The surface this nanobody covers on the DUF1330 domain-containing protein of Streptomyces sp. GMY02 is made of a helical stretch, the β-strands beside it and several loops. The helix and strands present mostly nonpolar side chains, while the loops are rich in serine, glycine and acidic residues.

The target sequence: MNAYVIAESRILDSESGALARYVEIALPSISRYDGRVIASGGSPEVAEGHWEPDVTFAVVEFPAMDRAREWYHSGEYAGALEIARTEMNRCLVFSEGYPANI

The starting nanobody: QVQLQESGGGLVEAGGSLRLSCLGSGLTLSNYLVGWFRQAPGKEREFVASIRPYTGKTNYADSVKGRFTISRDNAKNTVYLQMSSLKPEDTAVYYCAGFLSVLSLVWGQGTQVTVSS

Computed backbone of the complex, before any changes:
Amino acid sequence: MNAYVIAESRILDSESGALARYVEIALPSISRYDGRVIASGGSPEVAEGHWEPDVTFAVVEFPAMDRAREWYHSGEYAGALEIARTEMNRCLVFSEGYPANI
Amino acid sequence: QVQLQESGGGLVEAGGSLRLSCLGSGLTLSNYLVGWFRQAPGKEREFVASIRPYTGKTNYADSVKGRFTISRDNAKNTVYLQMSSLKPEDTAVYYCAGFLSVLSLVWGQGTQVTVSS
């Protein structure tokens, strides 16, 4: 069963150079754990309700929940995680996939 | 296709001024965090300045505060870096970057700035 990492992030008022370093660490770490970025939007189109203008989101697919957890706690992601803790106000969750045959 | 294209680089004497431009194609730059970075020969790429989406709030590296100004012209879909009081240590390739999301960073090709004494 595929697993999904879903995150919404507000980038804090800090040096954007740290955010470039975040991406440079995070993307290879995702690939190392067989993850795939399936959605990553800066300004989603709001069809209904309210979305804060400077909140972004990402959806990353992993082949299993345990693999997603291994990635999140990995040495390969650790530098990016530290940047996220200082440069973002983020909610990041793991969710099981919806079975394709339902 | 999303692209960023820098222009305005060149050779300038110390103390001079230069304005760099970052033109966006396939995206509305005012919706994204946009930054300028630079890389001198043999050095790591470093942050120079940024402008936040919507509010236009700016941030600067200490080494350029008071000398460089980042701004945005939404009608032209362009972000600028006005550089003044240029020093030889400002010599670098300058890159524009768009932070499309926390996992998506688009770079321009870069424009060379050379400051002679």

Residues are numbered sequentially along each chain, without an antibody numbering scheme, and every mutation is in the binder. All structures and changes in binding described here are computed predictions, not measurements. Each candidate is made from, and compared with, the best design so far, called the incumbent.

The first candidate combines Y54I in CDR2 with S101T in CDR3, and it ranks worse than the starting design. Binder Y54 hydrogen-bonds to target S43 and rests against P53, while binder S101 hydrogen-bonds to target S40 and lies along G41. Isoleucine lacks a hydroxyl, and threonine adds a methyl group close to the strand. Either could be responsible, and the candidate's pose is too uncertain to tell.

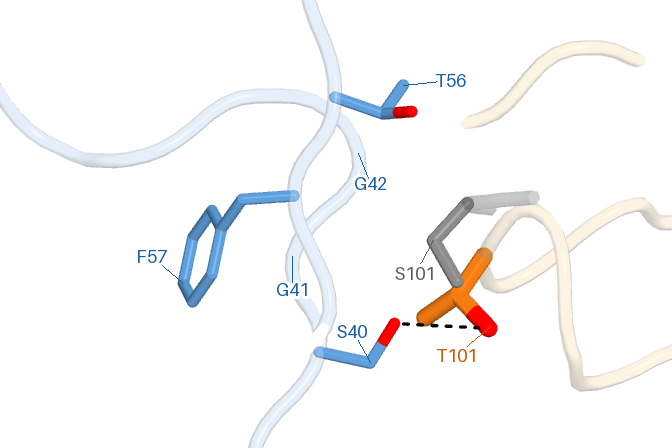
S101T near target S40, G41 and G42, with the old side chain gray, the new one orange and target residues blue. The close-ups each come from a single predicted structure, whose polar contacts are dashed; the text counts only contacts that most of the models share.

Y54R on its own ranks about level with the incumbent. The arginine gives up the tyrosine's contacts and forms a salt bridge with target D54, while binder R52 loses its hydrogen bond to the backbone of target I11. Gains and losses seem to cancel, and the starting design stays.

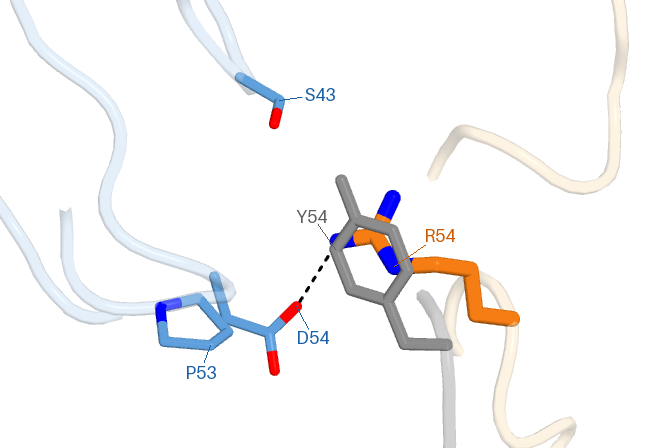
Y54R with target S43, P53 and D54.

Together, R52N in CDR2 and F99M in CDR3 are predicted to impair binding. Binder R52 hydrogen-bonds to the backbone of target I11 and L12 and forms salt bridges with target D13 and D54; binder F99 lies against target L19. Asparagine has neither arginine's reach nor its charge, but no reliable pose emerges and the two effects cannot be separated.

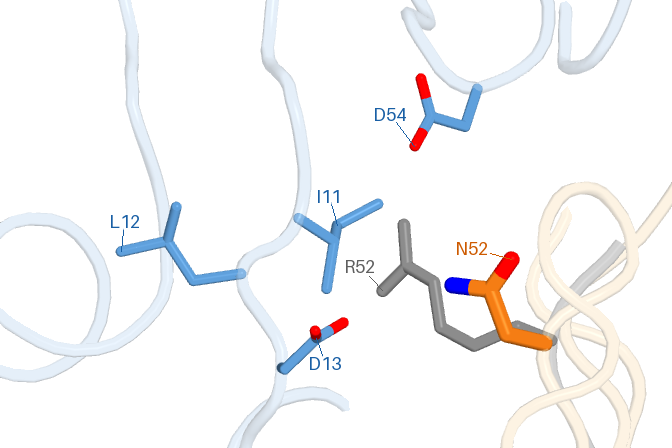
R52N, laid onto the earlier design's pose, with target I11, L12, D13 and D54.

For V102P in CDR3, the predicted effect is negative. The valine contacts target M88, and the proline variant cannot be placed with confidence. Proline is similarly nonpolar, but it removes a backbone NH and restricts the loop, which may be the difficulty.

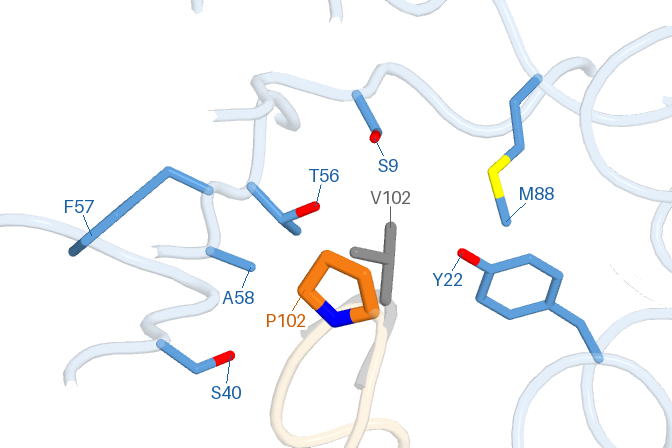
V102P with target residues including S9, Y22 and M88.

R52Y scores below the incumbent. Tyrosine is large and can donate a hydrogen bond, yet it cannot replace the salt bridges to target D13 and D54. Although the pose is uncertain, this single mutation suggests that the acidic loops favor arginine here.

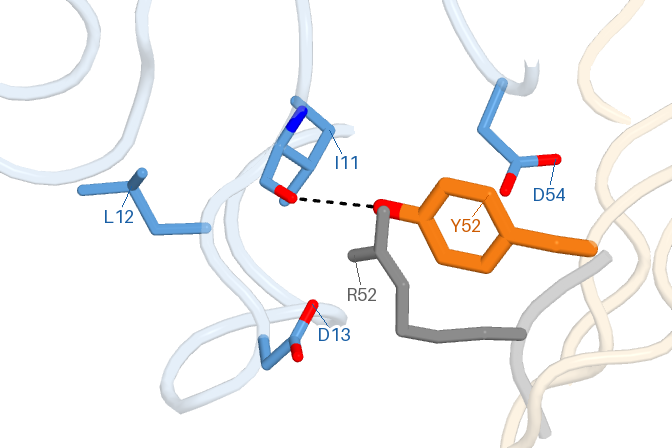
R52Y with target I11, L12, D13 and D54.

The pair Y32E, in CDR1, and L105V, in CDR3, ranks worse. Binder Y32 lies against target G42, and binder L105 covers target A20 and V23 on the helix. Glutamate brings negative charge toward an already acidic target, and valine shortens a nonpolar contact. Without a dependable pose, neither can be singled out.

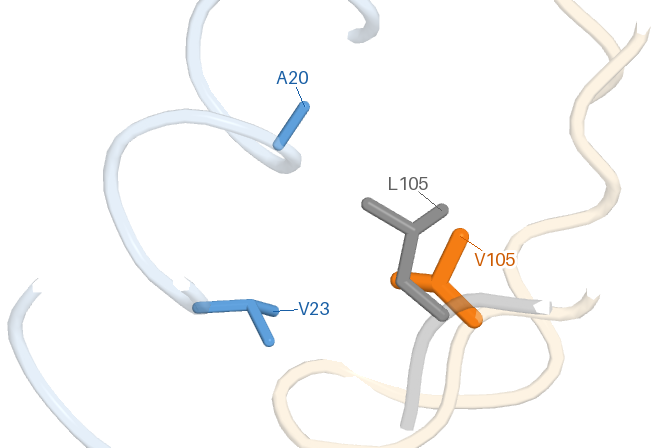
L105V with target A20 and V23.

N31R in CDR1, combined with Y54R, is predicted to improve binding. Binder N31 uses its backbone to hydrogen-bond with target S43, whereas R31 bonds to that serine's backbone. Binder R54 lies against target P53 without the tyrosine's hydrogen bond, and framework R45 gains a salt bridge with target E24. Since Y54R alone makes little difference, N31R appears to tip the balance, at least in its company. Both mutations are carried forward.

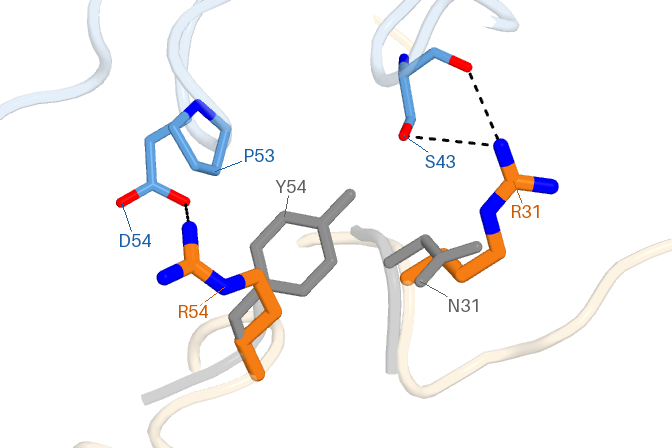
N31R and Y54R with target S43, P53 and D54.

A candidate with L33F in CDR1 and L103D in CDR3 scores far below the new incumbent, and its placement is unreliable. Binder L33 only grazes target L19, but binder L103 sits among target L27, I30 and V37, between helix and sheet. Burying a carboxylate there should be costly, though the bulkier phenylalanine may also contribute.

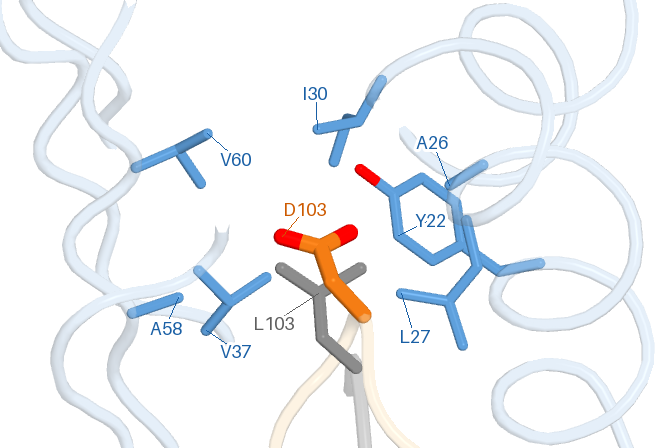
L103D with target residues including L27, I30 and V37.

V102P, tried on this incumbent, ranks far worse. Here the valine contacts target L19, and with proline the complex has no trustworthy arrangement, consistent with a constraint on the CDR3 backbone.

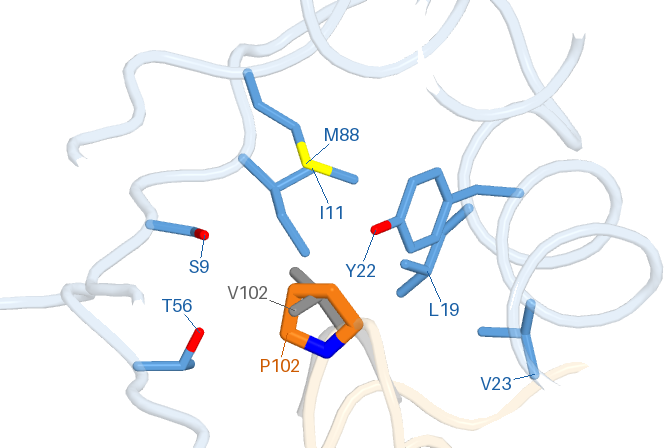
V102P with target residues including I11, L19 and M88.

The predicted effect of F99H is positive. The phenylalanine lies against target L19 and A20; histidine keeps those contacts and also touches and hydrogen-bonds to target S16. A polar ring plausibly suits this border between nonpolar helix and polar loop. The candidate becomes the incumbent.

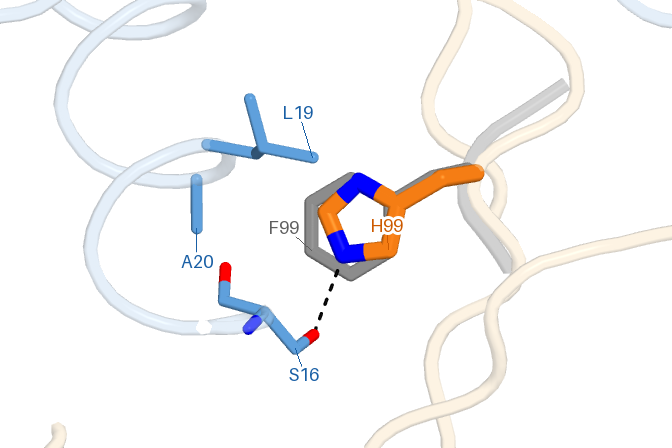
F99H with target S16, L19 and A20.

L105E is predicted to impair binding severely. The leucine covers target A20, and no convincing pose is found with glutamate. A charged group probably matches this nonpolar part of the helix poorly, and target E24 on the same helix could repel it.

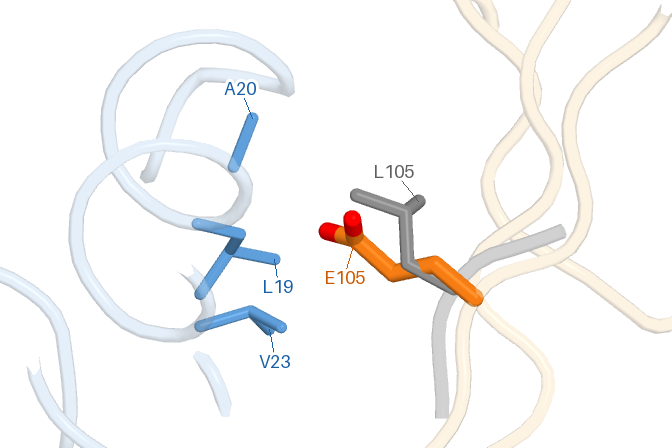
L105E, laid onto the earlier design's pose, with target L19, A20 and V23.

With L103F, the design ranks far worse. In the incumbent, the leucine fits among target Y22, L27, V37 and A58, while the phenylalanine variant has no well-defined position. Nonpolar character alone seems insufficient, as a broad, rigid ring may not fit the space.

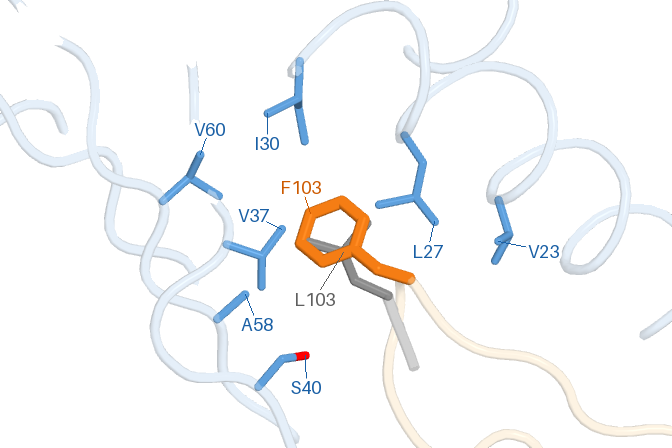
L103F with target residues including L27, I30, V37 and A58.

R31Y and R54M together score far below the incumbent. Old and new residues at binder position 31 both just brush target S43. Binder R54 has no consistent partner in this model, and methionine only skims target D54. These marginal contacts do not explain so large a drop, though losing positive charge near an acidic surface might.

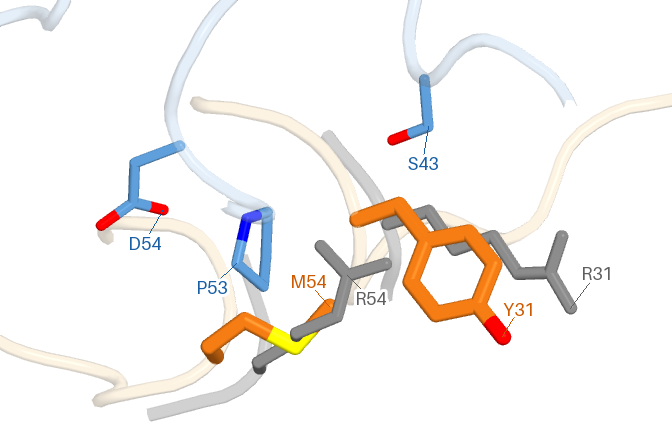
R31Y and R54M with target S43, P53 and D54.

Y32A ranks better. The tyrosine rests against target S43, whereas alanine makes no lasting contact. Elsewhere, binder R52 gains contact with target I11 and a salt bridge with D13, and binder N59 hydrogen-bonds to the backbone of target D13. Contacts with target S16 are lost, including the hydrogen bond from binder H99. Removing the ring may let CDR2 settle more closely on its target loop, and the mutation is kept.

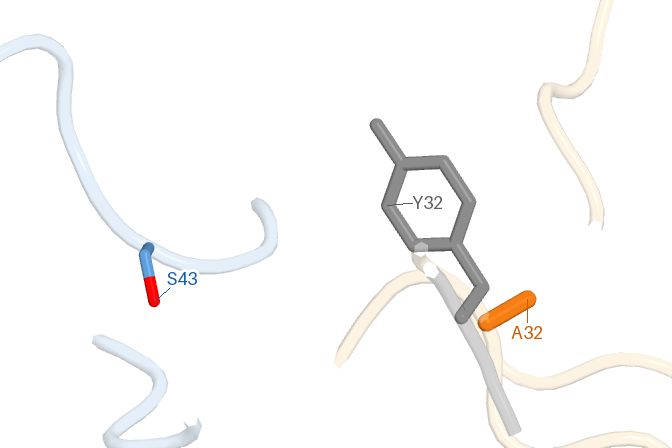
Y32A with target S43.

A32L is predicted to impair binding. Neither residue holds a contact with the target, but binder N59 loses its hydrogen bonds to the backbone of target D13 and E15, while binder L33 and F37 regain contact with target S16. This partly reverses the previous shift, suggesting that bulk at position 32 acts indirectly, through how the binder sits.

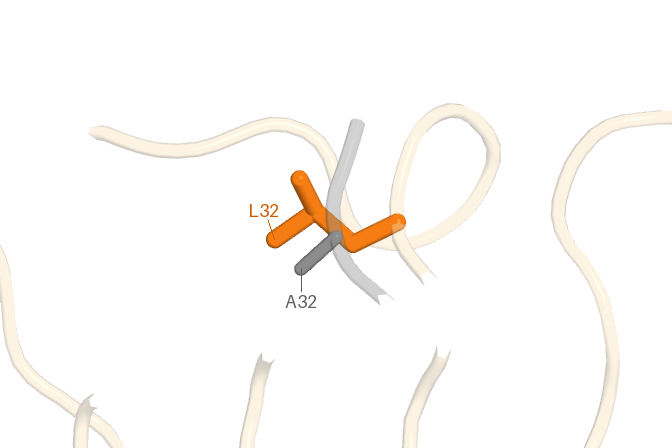
A32L, with no target residue close enough to be drawn.

On the incumbent carrying A32, V102P has a strongly negative predicted effect. The valine now nestles among target S9, I11, L19 and M88, and proline again leaves the pose unresolved. Its cost in every background tried points to a need for valine's shape or backbone freedom.

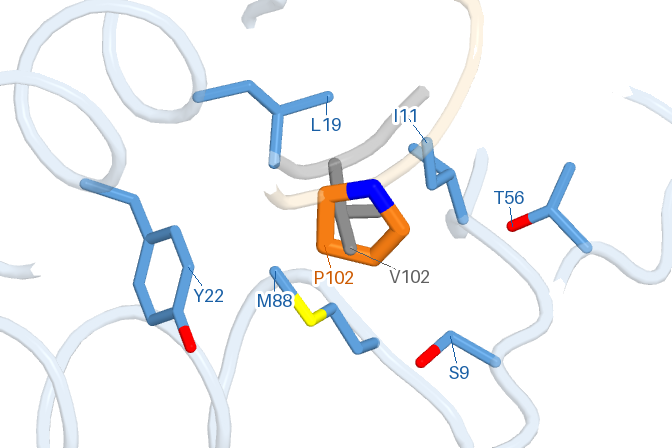
V102P with target residues including S9, I11, L19 and M88.

N59L in CDR2 ranks far worse. The asparagine hydrogen-bonds to the backbone of target D13 and E15, while leucine merely leans on E15. A new hydrogen bond from binder R54 to target S43 does not compensate. The two side chains are similar in size, so the lost amide is the likely cause.

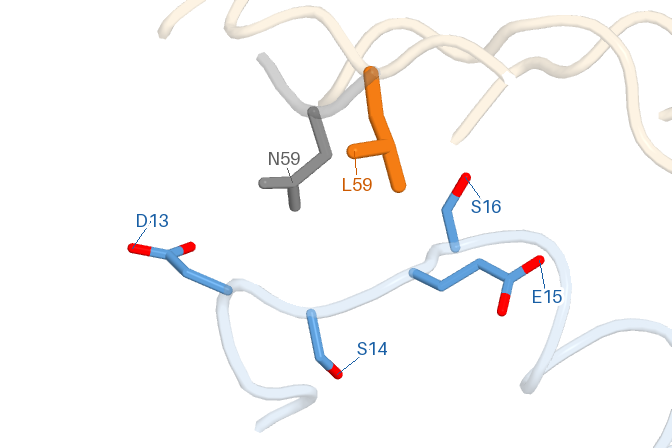
N59L with target D13, S14, E15 and S16.

The CDR3 pair L100D and L103D scores far below the incumbent and gives no credible pose. Binder L100 makes a backbone-to-backbone hydrogen bond with target G42, which aspartate could in principle retain. Binder L103 depends on its side chain to contact target L27, I30 and V37, making its replacement the likelier cause, although L103D is never tested alone.

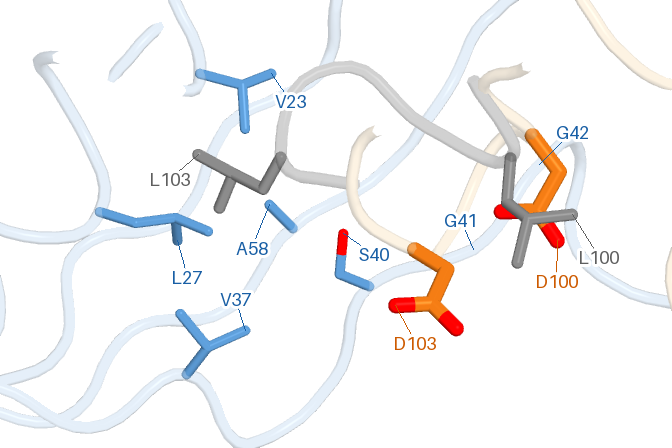
L100D and L103D, laid onto the earlier design's pose, with target residues including L27, V37 and G42.

The best design carries N31R, Y32A, Y54R and F99H. It ranks far better than the starting nanobody, and its predicted interface is moderately confident.

Its sequence: QVQLQESGGGLVEAGGSLRLSCLGSGLTLSRALVGWFRQAPGKEREFVASIRPRTGKTNYADSVKGRFTISRDNAKNTVYLQMSSLKPEDTAVYYCAGHLSVLSLVWGQGTQVTVSS

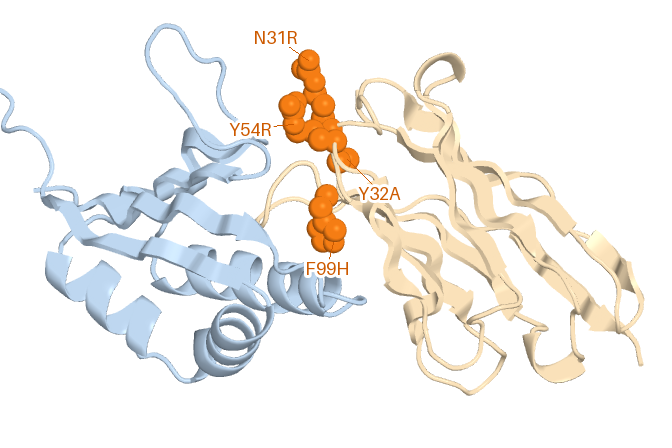
The final complex, with the target pale blue, the binder pale orange and the side chains that differ from the start as orange spheres.

Against the target's helix and strands, the predictions favor aliphatic side chains in CDR3: V102 by target I11, L19 and M88, L103 by target L27, I30 and V37, and L105 over target A20 and V23. Binder L100 and S101 hold the adjoining edge through hydrogen bonds to target G42 and S40. Histidine is preferred to phenylalanine at binder position 99, although its bond to target S16 does not persist.

Against the acidic loops, they favor positive charge and hydrogen bonding from CDR2, with R52 reaching target D13 and the nearby backbone, and N59 bonding to the backbone of target D13 and E15. Arginines at binder positions 31 and 54 are favored as a pair, and a small residue at 32. The changes to avoid are proline at 102, a bulky ring at 103, acidic residues at 105 and probably 103, and loss of the arginine at 52 or the amide at 59.